Client: Here are the two chains.
Target, a flavin reductase like domain-containing protein from Pseudonocardiaceae, possibly one domain of it: MDRTGERFRRTASRFPTGVTVLSTVVDGQPHGMTVNAFTSVSVDPLMILVSVNHDSRTYRHISSSAVFAVTMLSAGQEGVARAFADPKRPSGARSFVDIPWRAAPYTGCPILPEGVGYFDCVLDRIHPVGDHAVLIGAVRAFDVLTGRPPLLFLHSEFTEPGRPSPKGKQR
Starting design, a 74-residue minibinder: MSSSFSSSALEEYLSALRSGDPSAFASFLSRNPEALDEYMAIAREVRKEFGLDPDDFEEIKRLAGERLAERMAQ

Co-folded model of the target and the binder:
């Protein structure tokens, strides 16, 4: 690993993100991977984006299936995030063993109901960018899931939101 | 012609297929829900018909994309 790549990753890790599972369905079989490069894009029409390594199996399945979902993970789902980040994870349904999921309402893509929210998407665009692809999703269904705190990623570590600031000089 | 798709929709789709541009292909399906539904059904059919592995995603996409064009043309 070269020193420029290490410096880049270390610098990027200073920006906190949420953590998601990006998922799709192929012939009834679920596929997923952990992604922290997610953002909402547009409210008219409803669009989101994710950035994924274009060599990943999940990206390649999405390029074929034309559908995907994003589940934003909750603080208690660090184990789920690690499991779907593992490049040696089993294929398909075996990667979801012991991980509760249900079919998203429009596409059937797996969503993880213990998360904080989901977006159910039809693939709208793919933009290759270096070693990654930016996927634009046209949102067909979405909702809040649990009221639990979100899982965060900061300094390349999983964490959760801090406590609210104390009221200062007011009563 | 029993297709619900216009000839301009078919022409646009064929252009997207020939371009090899994944955004053009995805955008067409995104804007045409009936085409997306048909494509997904065809993808299931071609996997079974040709005995393709789950990881044969490029071949599945190619075969399903071509067959969708045939169905749109009727």
């Amino acid at each position: 690993m070269d020193r420029t790549g290490e410096r880049f990753r270390r610098t990027a890790s200073r920006f906190p993100t949420g953590v998601t599972v990006l998922s799709t369905v192929v012939d009834g079989q679920p596929h997923g991977m952990t992604v922290n490069a997610f953002t909402s894009v547009s409210v008219d029409p409803l669009m989101i984006l994710v950035s994924v390594n274009h060599d990943s199996r999940t990206y390649r399945h999405i390029s074929s299936s034309a559908v995907f979902a994003v589940t934003m993970l909750s603080a208690g789902q660090e184990g789920v995030a690690r499991a779907f980040a593992d490049p040696k994870r089993p294929s398909g349904a075996r990667s979801f063993v012991d991980i509760p999921w249900r079919a998203a309402p429009y596409t059937g893509c797996p969503i993880l109901p213990e998360g904080v929210g989901y977006f159910d998407c039809v693939l709208d665009r793919i933009h290759p960018v270096g070693d990654h692809a930016v996927l634009i999703g046209a949102v067909r269904a979405f909702d809040v899931l649990t009221g639990r705190p979100p899982l965060l990623f900061l300094h390349s570590e999983f964490t959760e939101p801090g406590r609210p600031s104390p009221k200062g000089k007011q009563r | 012609m029993s297709s619900s798709f216009s000839s301009s929709a078919l022409e646009e789709y064929l252009s997207a297929l020939r371009s090899g541009d994944p955004s053009a292909f995805a955008s067409f399906l995104s804007r045409n829900p009936e085409a997306l539904d048909e494509y997904m059904a065809i993808a299931r059919e071609v996997r079974k018909e040709f005995g393709l592995d789950p990881d044969d995603f490029e071949e599945i996409k190619r075969l399903a994309g071509e067959r969708l064009a045939e169905r749109m043309a009727q």
How does the starting design sit?

Consultant: On three helices and a loop, in the model. Helix 2 runs along the target's strand residues L123 to I126: S27 pairs with D124 backbone to backbone, S30 hydrogen-bonds to D124, and the side chain of S23 reaches the backbone of I126. On helix 3, L36 packs on V67 and V122, Y39 hydrogen-bonds to the backbone of S64, and R47 forms a salt bridge with D27. Loop residue D55 hydrogen-bonds to H61, and helix 4 covers R60, H61 and S64. All of this, including every verdict on binding below, comes from computed structures; nothing has been measured.

Client: The first step is F57A. F57, on helix 4, packs on the target's R60 and H61. Any binding benefit from the substitution?

Consultant: Yes, a predicted benefit, and a plain one, so F57A becomes the current lead. A57 still packs on R60 but loses H61, while the binder's P54 now reaches V26. Perhaps the smaller side chain lets the neighbouring loop sit closer.

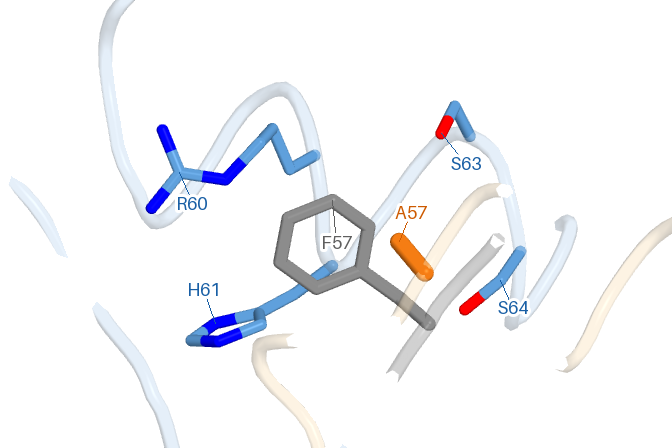
F57A on the binder, with the target's R60, H61, S63 and S64; the old side chain is gray, the new one orange and the target blue. In every panel, a dashed line is a polar contact in that particular model; the text follows the consensus of the predictions, so the two can differ.

Client: Next, R44K + K61V. R44, on helix 3, makes a salt bridge with the target's D27; K61, on helix 4, only grazes S63 and S64. Would the pair be considered an affinity-maturing change?

Consultant: Yes, it is predicted to mature affinity, plainly, and both substitutions carry forward. K44 merely brushes D27, V61 packs on S64, and the binder's M40 lets go of V67. Valine may suit that spot because it needn't shed water from a charge, but the two changes aren't separated here.

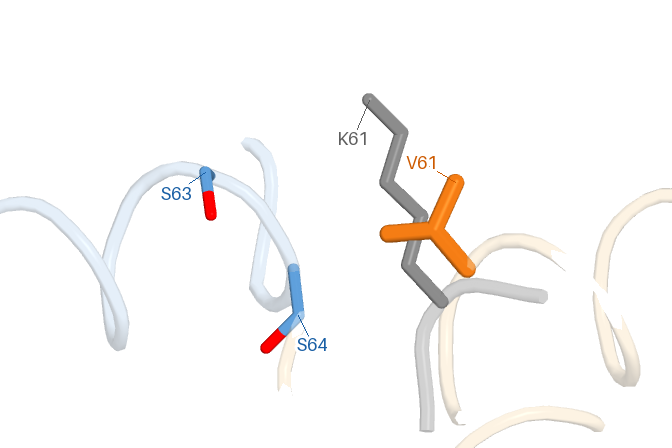
K61V on the binder, beside the target's S63 and S64.

Client: Before I put M40H on the order sheet, tell me: does it hurt binding to the target? M40, on helix 3, lies lightly against the target's S65.

Consultant: No, it's predicted to be essentially neutral, so the current lead stands. H40 gains a hydrogen bond to the backbone of S65, but the salt bridge between the binder's R47 and D27 disappears. One polar contact may simply be paying for another.

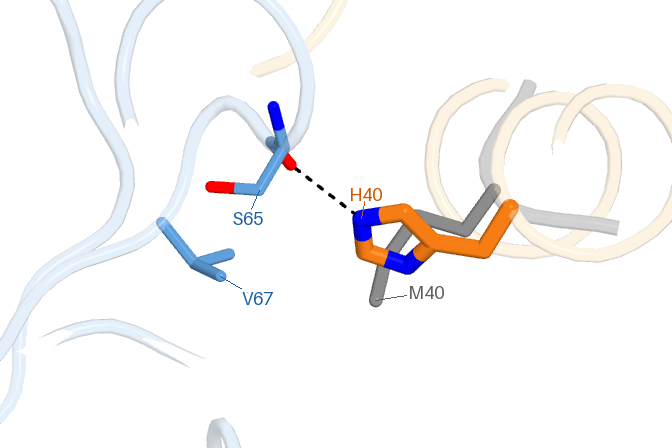
M40H on the binder, with the target's S65 and V67.

Client: Then S8E + Y13L, both on helix 1. Neither S8 nor Y13 has a steady contact with the target. Any binding benefit?

Consultant: Yes, a plain predicted benefit, and the pair joins the current lead. E8 and L13 don't touch the target either, so the contacts leave the gain unexplained, and nothing shows which of the two matters.

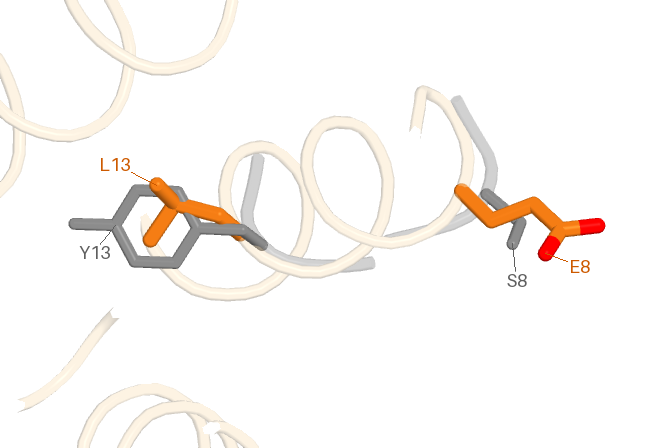
S8E and Y13L on helix 1 of the binder, with no target residue close enough to draw.

Client: A43M + V61R next. A43, on helix 3, has no steady contact, while V61 packs on the target's S64. Would that be an affinity-maturing change?

Consultant: No, predicted affinity stays flat, and the current lead is unchanged. M43 now packs on S65, and R61 hydrogen-bonds to the backbone of S63 in place of valine's packing. The new contacts may only offset the lost one.

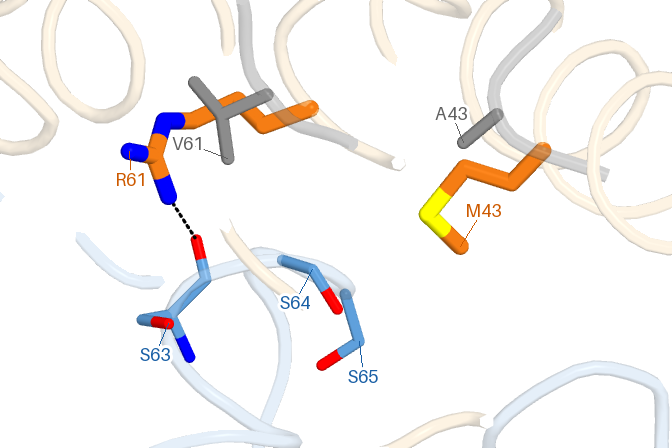
A43M and V61R on the binder, near the target's S63, S64 and S65.

Client: What about P22L + M40H? P22, on helix 2, skims the target's I126, and M40 skims S65. Does the pair hurt binding?

Consultant: No, the prediction is essentially neutral, and neither substitution is kept. L22 still only skims I126, along with S63. H40 bonds to the backbone of S65 and packs on V67, and K44 forms a salt bridge with D27. Against that, A57 loses R60 and V61 loses S64, so gains and losses may cancel.

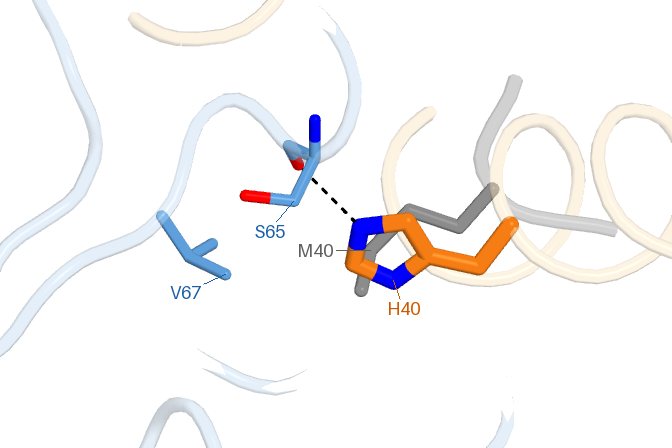
M40H on the binder, from the step that also carries P22L, with the target's S65 and V67.

Client: Now K44A + A57I. K44 lightly touches the target's D27, and A57 packs on R60. Any binding benefit?

Consultant: None. The pair is a large predicted liability, and the current lead stays. I57 touches more of the target, namely R60, S63 and S64, and M40 picks up V67. But P54 loses V26 and I60 loses S64. The bulkier side chain may be crowding its neighbours out, though K44A could share the blame.

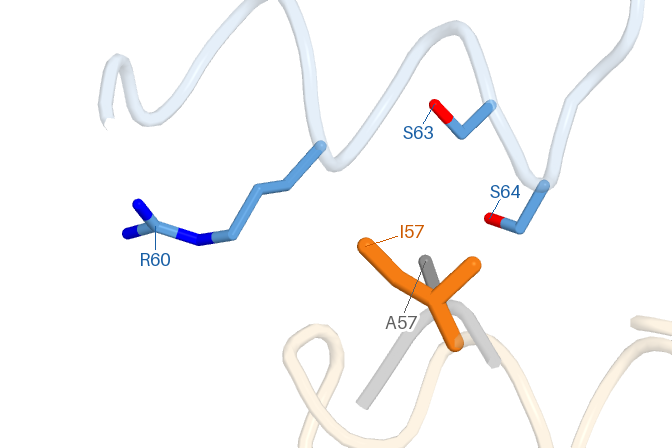
A57I on the binder, with the target's R60, S63 and S64.

Client: S23G. S23, on helix 2, hydrogen-bonds to the backbone of the target's I126. Would removing its side chain mature affinity?

Consultant: No, it is predicted to erode affinity, plainly though not drastically, and S23 stays. G23 just grazes D124 and I126. P22 does pack on I126 now, but glycine has no side chain to make the lost hydrogen bond, which probably accounts for the drop.

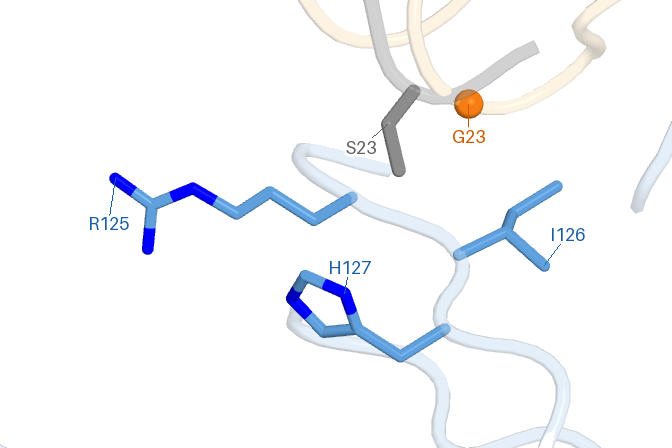
S23G on the binder, beside the target's R125, I126 and H127.

Client: V61R by itself, then. V61 packs on the target's S64. Does the substitution hurt binding?

Consultant: Yes, predicted binding suffers badly, and V61 stays. The model no longer settles on a reliable placement for the binder, so there are no new contacts to read. Arginine's size and charge may fit poorly here, yet the same substitution alongside A43M came out flat, so that explanation is incomplete.

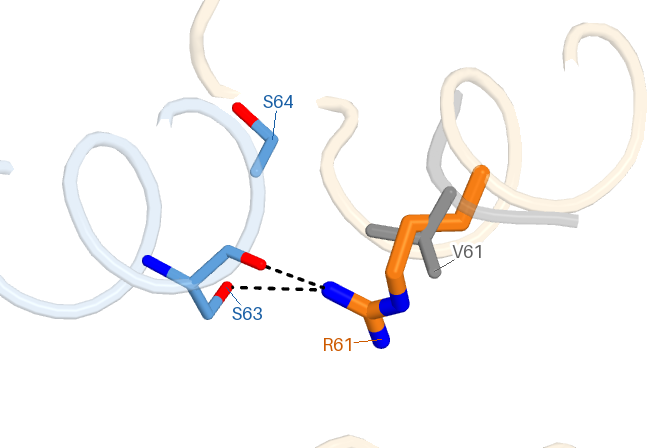
V61R on the binder, with the target's S63 and S64.

Client: And S4D + V61R? S4, in a loop, has no steady contact with the target; V61 is the residue packing on S64. Any binding benefit?

Consultant: None. It's a large predicted liability, and the current lead holds. Oddly, the contacts look richer: R61 hydrogen-bonds to S63, both side chain and backbone, while F25 reaches A66, L36 reaches V67 and A57 reaches S64. D4 touches nothing. The contacts don't explain this result.

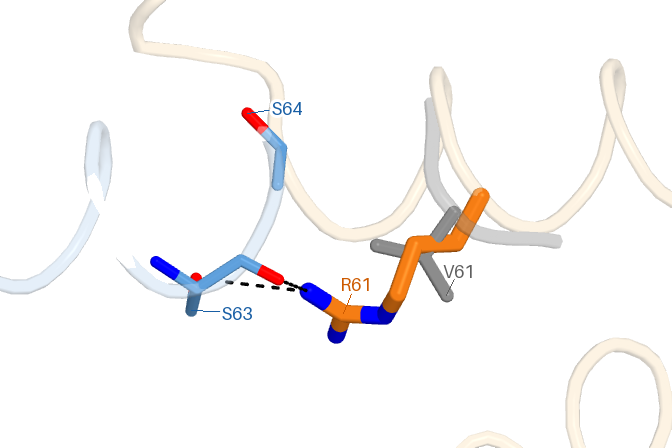
V61R on the binder, from the step that also carries S4D, with the target's S63 and S64.

Client: A26G + Y39F. A26, on helix 2, packs on the target's L123; Y39, on helix 3, packs on S64 and hydrogen-bonds to its backbone. Would this mature affinity?

Consultant: No, it is predicted to erode affinity severely, so both residues stay as they were. No dependable placement remains. Phenylalanine keeps the ring but lacks the hydroxyl needed for tyrosine's hydrogen bond, a likely contributor, though A26G came along and the two can't be told apart.

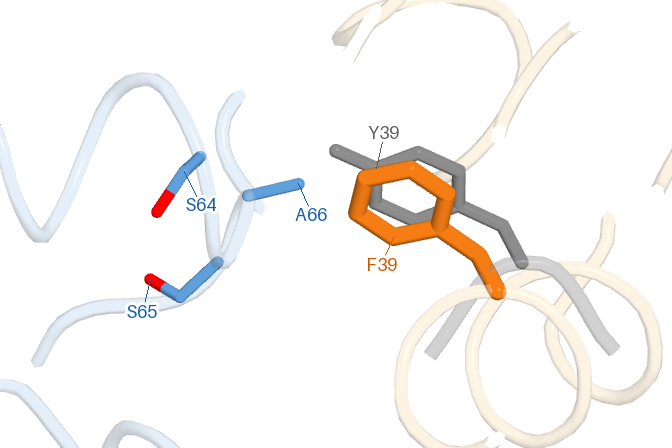
Y39F on the binder, with the target's S64, S65 and A66.

Client: Y39R + I60M next. Y39 has that same packing and hydrogen bond at S64, and I60, on helix 4, packs on S64 too. Does the pair hurt binding?

Consultant: Yes, the predicted loss is large, and the current lead is untouched. Again the model finds no trustworthy placement. Arginine replaces an aromatic ring with a flexible charged chain, which may not fill the same role, but I60M could also be responsible.

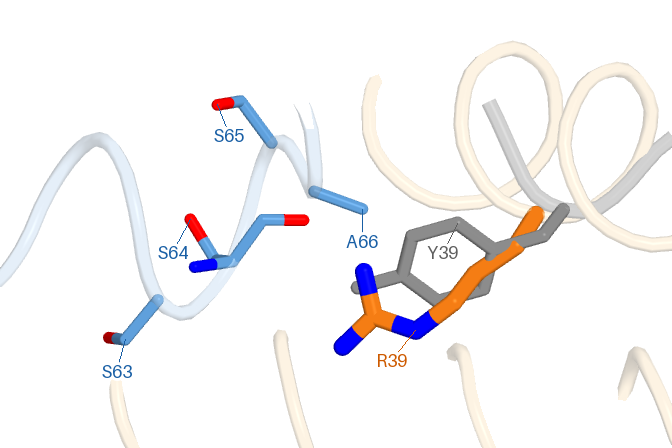
Y39R on the binder, laid onto the earlier design's pose, with the target's S63, S64, S65 and A66.

Client: A43M alone. A43 makes no steady contact with the target. Any binding benefit?

Consultant: No benefit, no harm, by the prediction, and A43 stays. M43 does pack on S65, but a greasy side chain against a small polar serine may be worth little.

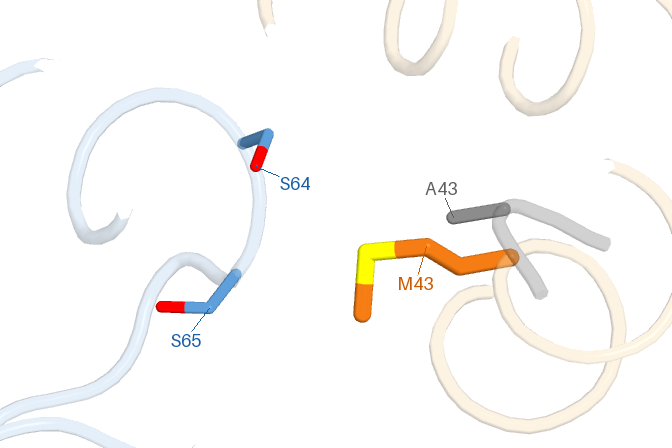
A43M on the binder, near the target's S64 and S65.

Client: S4D alone, with S4 still clear of the target. Would it be considered affinity-maturing?

Consultant: No, predicted affinity stays flat, and S4 is retained. D4 doesn't reach the target either, which fits the lack of effect.

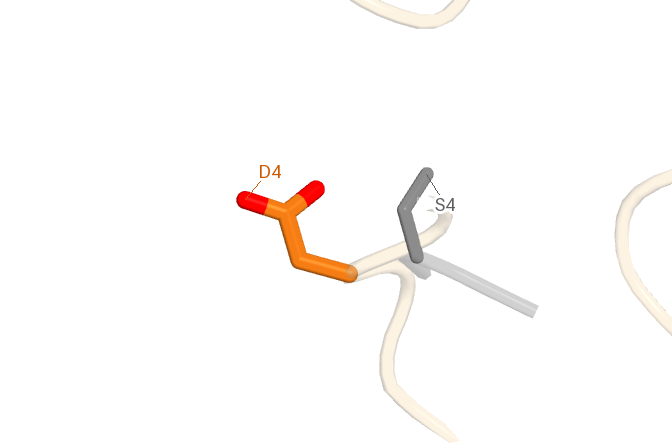
S4D on the binder, with no target residue close enough to draw.

Client: S30Y + M40T. S30, on helix 2, hydrogen-bonds to the target's D124, packs on it, and makes a backbone hydrogen bond to R140. M40 brushes S65. Does the pair hurt binding?

Consultant: Yes, predicted binding suffers heavily, and the pair is dropped. No reliable placement survives. Tyrosine is far larger than serine and may not fit so close to the strands, though M40T isn't ruled out as a cause.

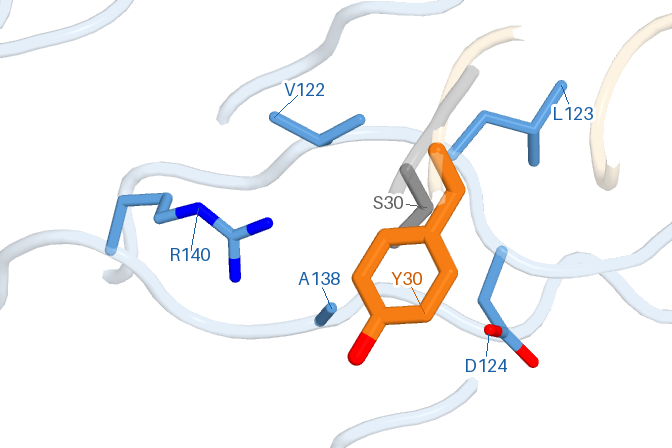
S30Y on the binder, with the target's V122, L123, D124, A138 and R140.

Client: That was the last step. Which design comes out on top?

Consultant: The one carrying F57A, R44K, K61V, S8E and Y13L, predicted to be far better than the starting design.
Final design: MSSSFSSEALEELLSALRSGDPSAFASFLSRNPEALDEYMAIAKEVRKEFGLDPDDAEEIVRLAGERLAERMAQ

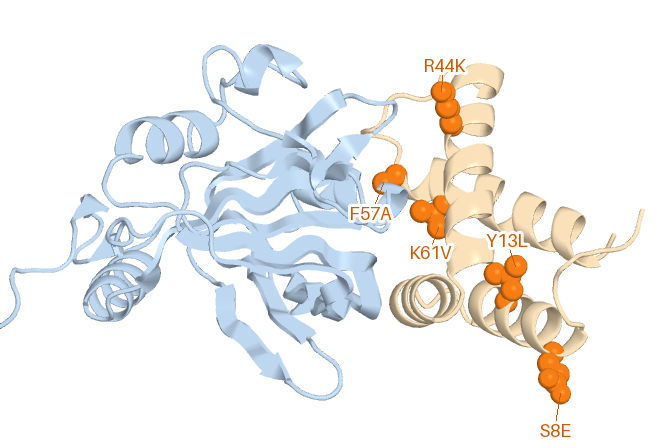
The whole final complex, target pale blue and binder pale orange, with the side chains that differ from the start as orange spheres.

Client: So what does this target want from a binder?

Consultant: The predictions favor small, polar residues on helix 2 along the target's strands. S23 offers a side-chain hydrogen bond to the backbone of I126, and losing it alone costs binding. S27 and S30 hold D124, S30 also reaches R140, and A26 packs on L123. Large residues at 30 look risky, though S30Y was only tried with M40T.

On helix 3, keep Y39, whose ring and hydroxyl both engage S64; both replacements failed, each with a partner substitution. L36 supplies a greasy contact to V122, and R47 a positive charge for D27. Positions 40 and 43 gain little from new contacts: M40H and A43M are flat.

Around helix 4, a small residue at 57 is favored. Alanine beats phenylalanine, and isoleucine did badly alongside K44A. That leaves room for P54 on V26, while D55 supplies a negative charge to R60 and a hydrogen bond to H61. I60 and V61 give S64 compact, greasy cover. Avoid arginine at 61: it fails alone and with S4D, and merely breaks even with A43M.

Above all, don't just count contacts. Some variants gain them and are still predicted to bind worse, while S8E + Y13L helps without touching the target at all.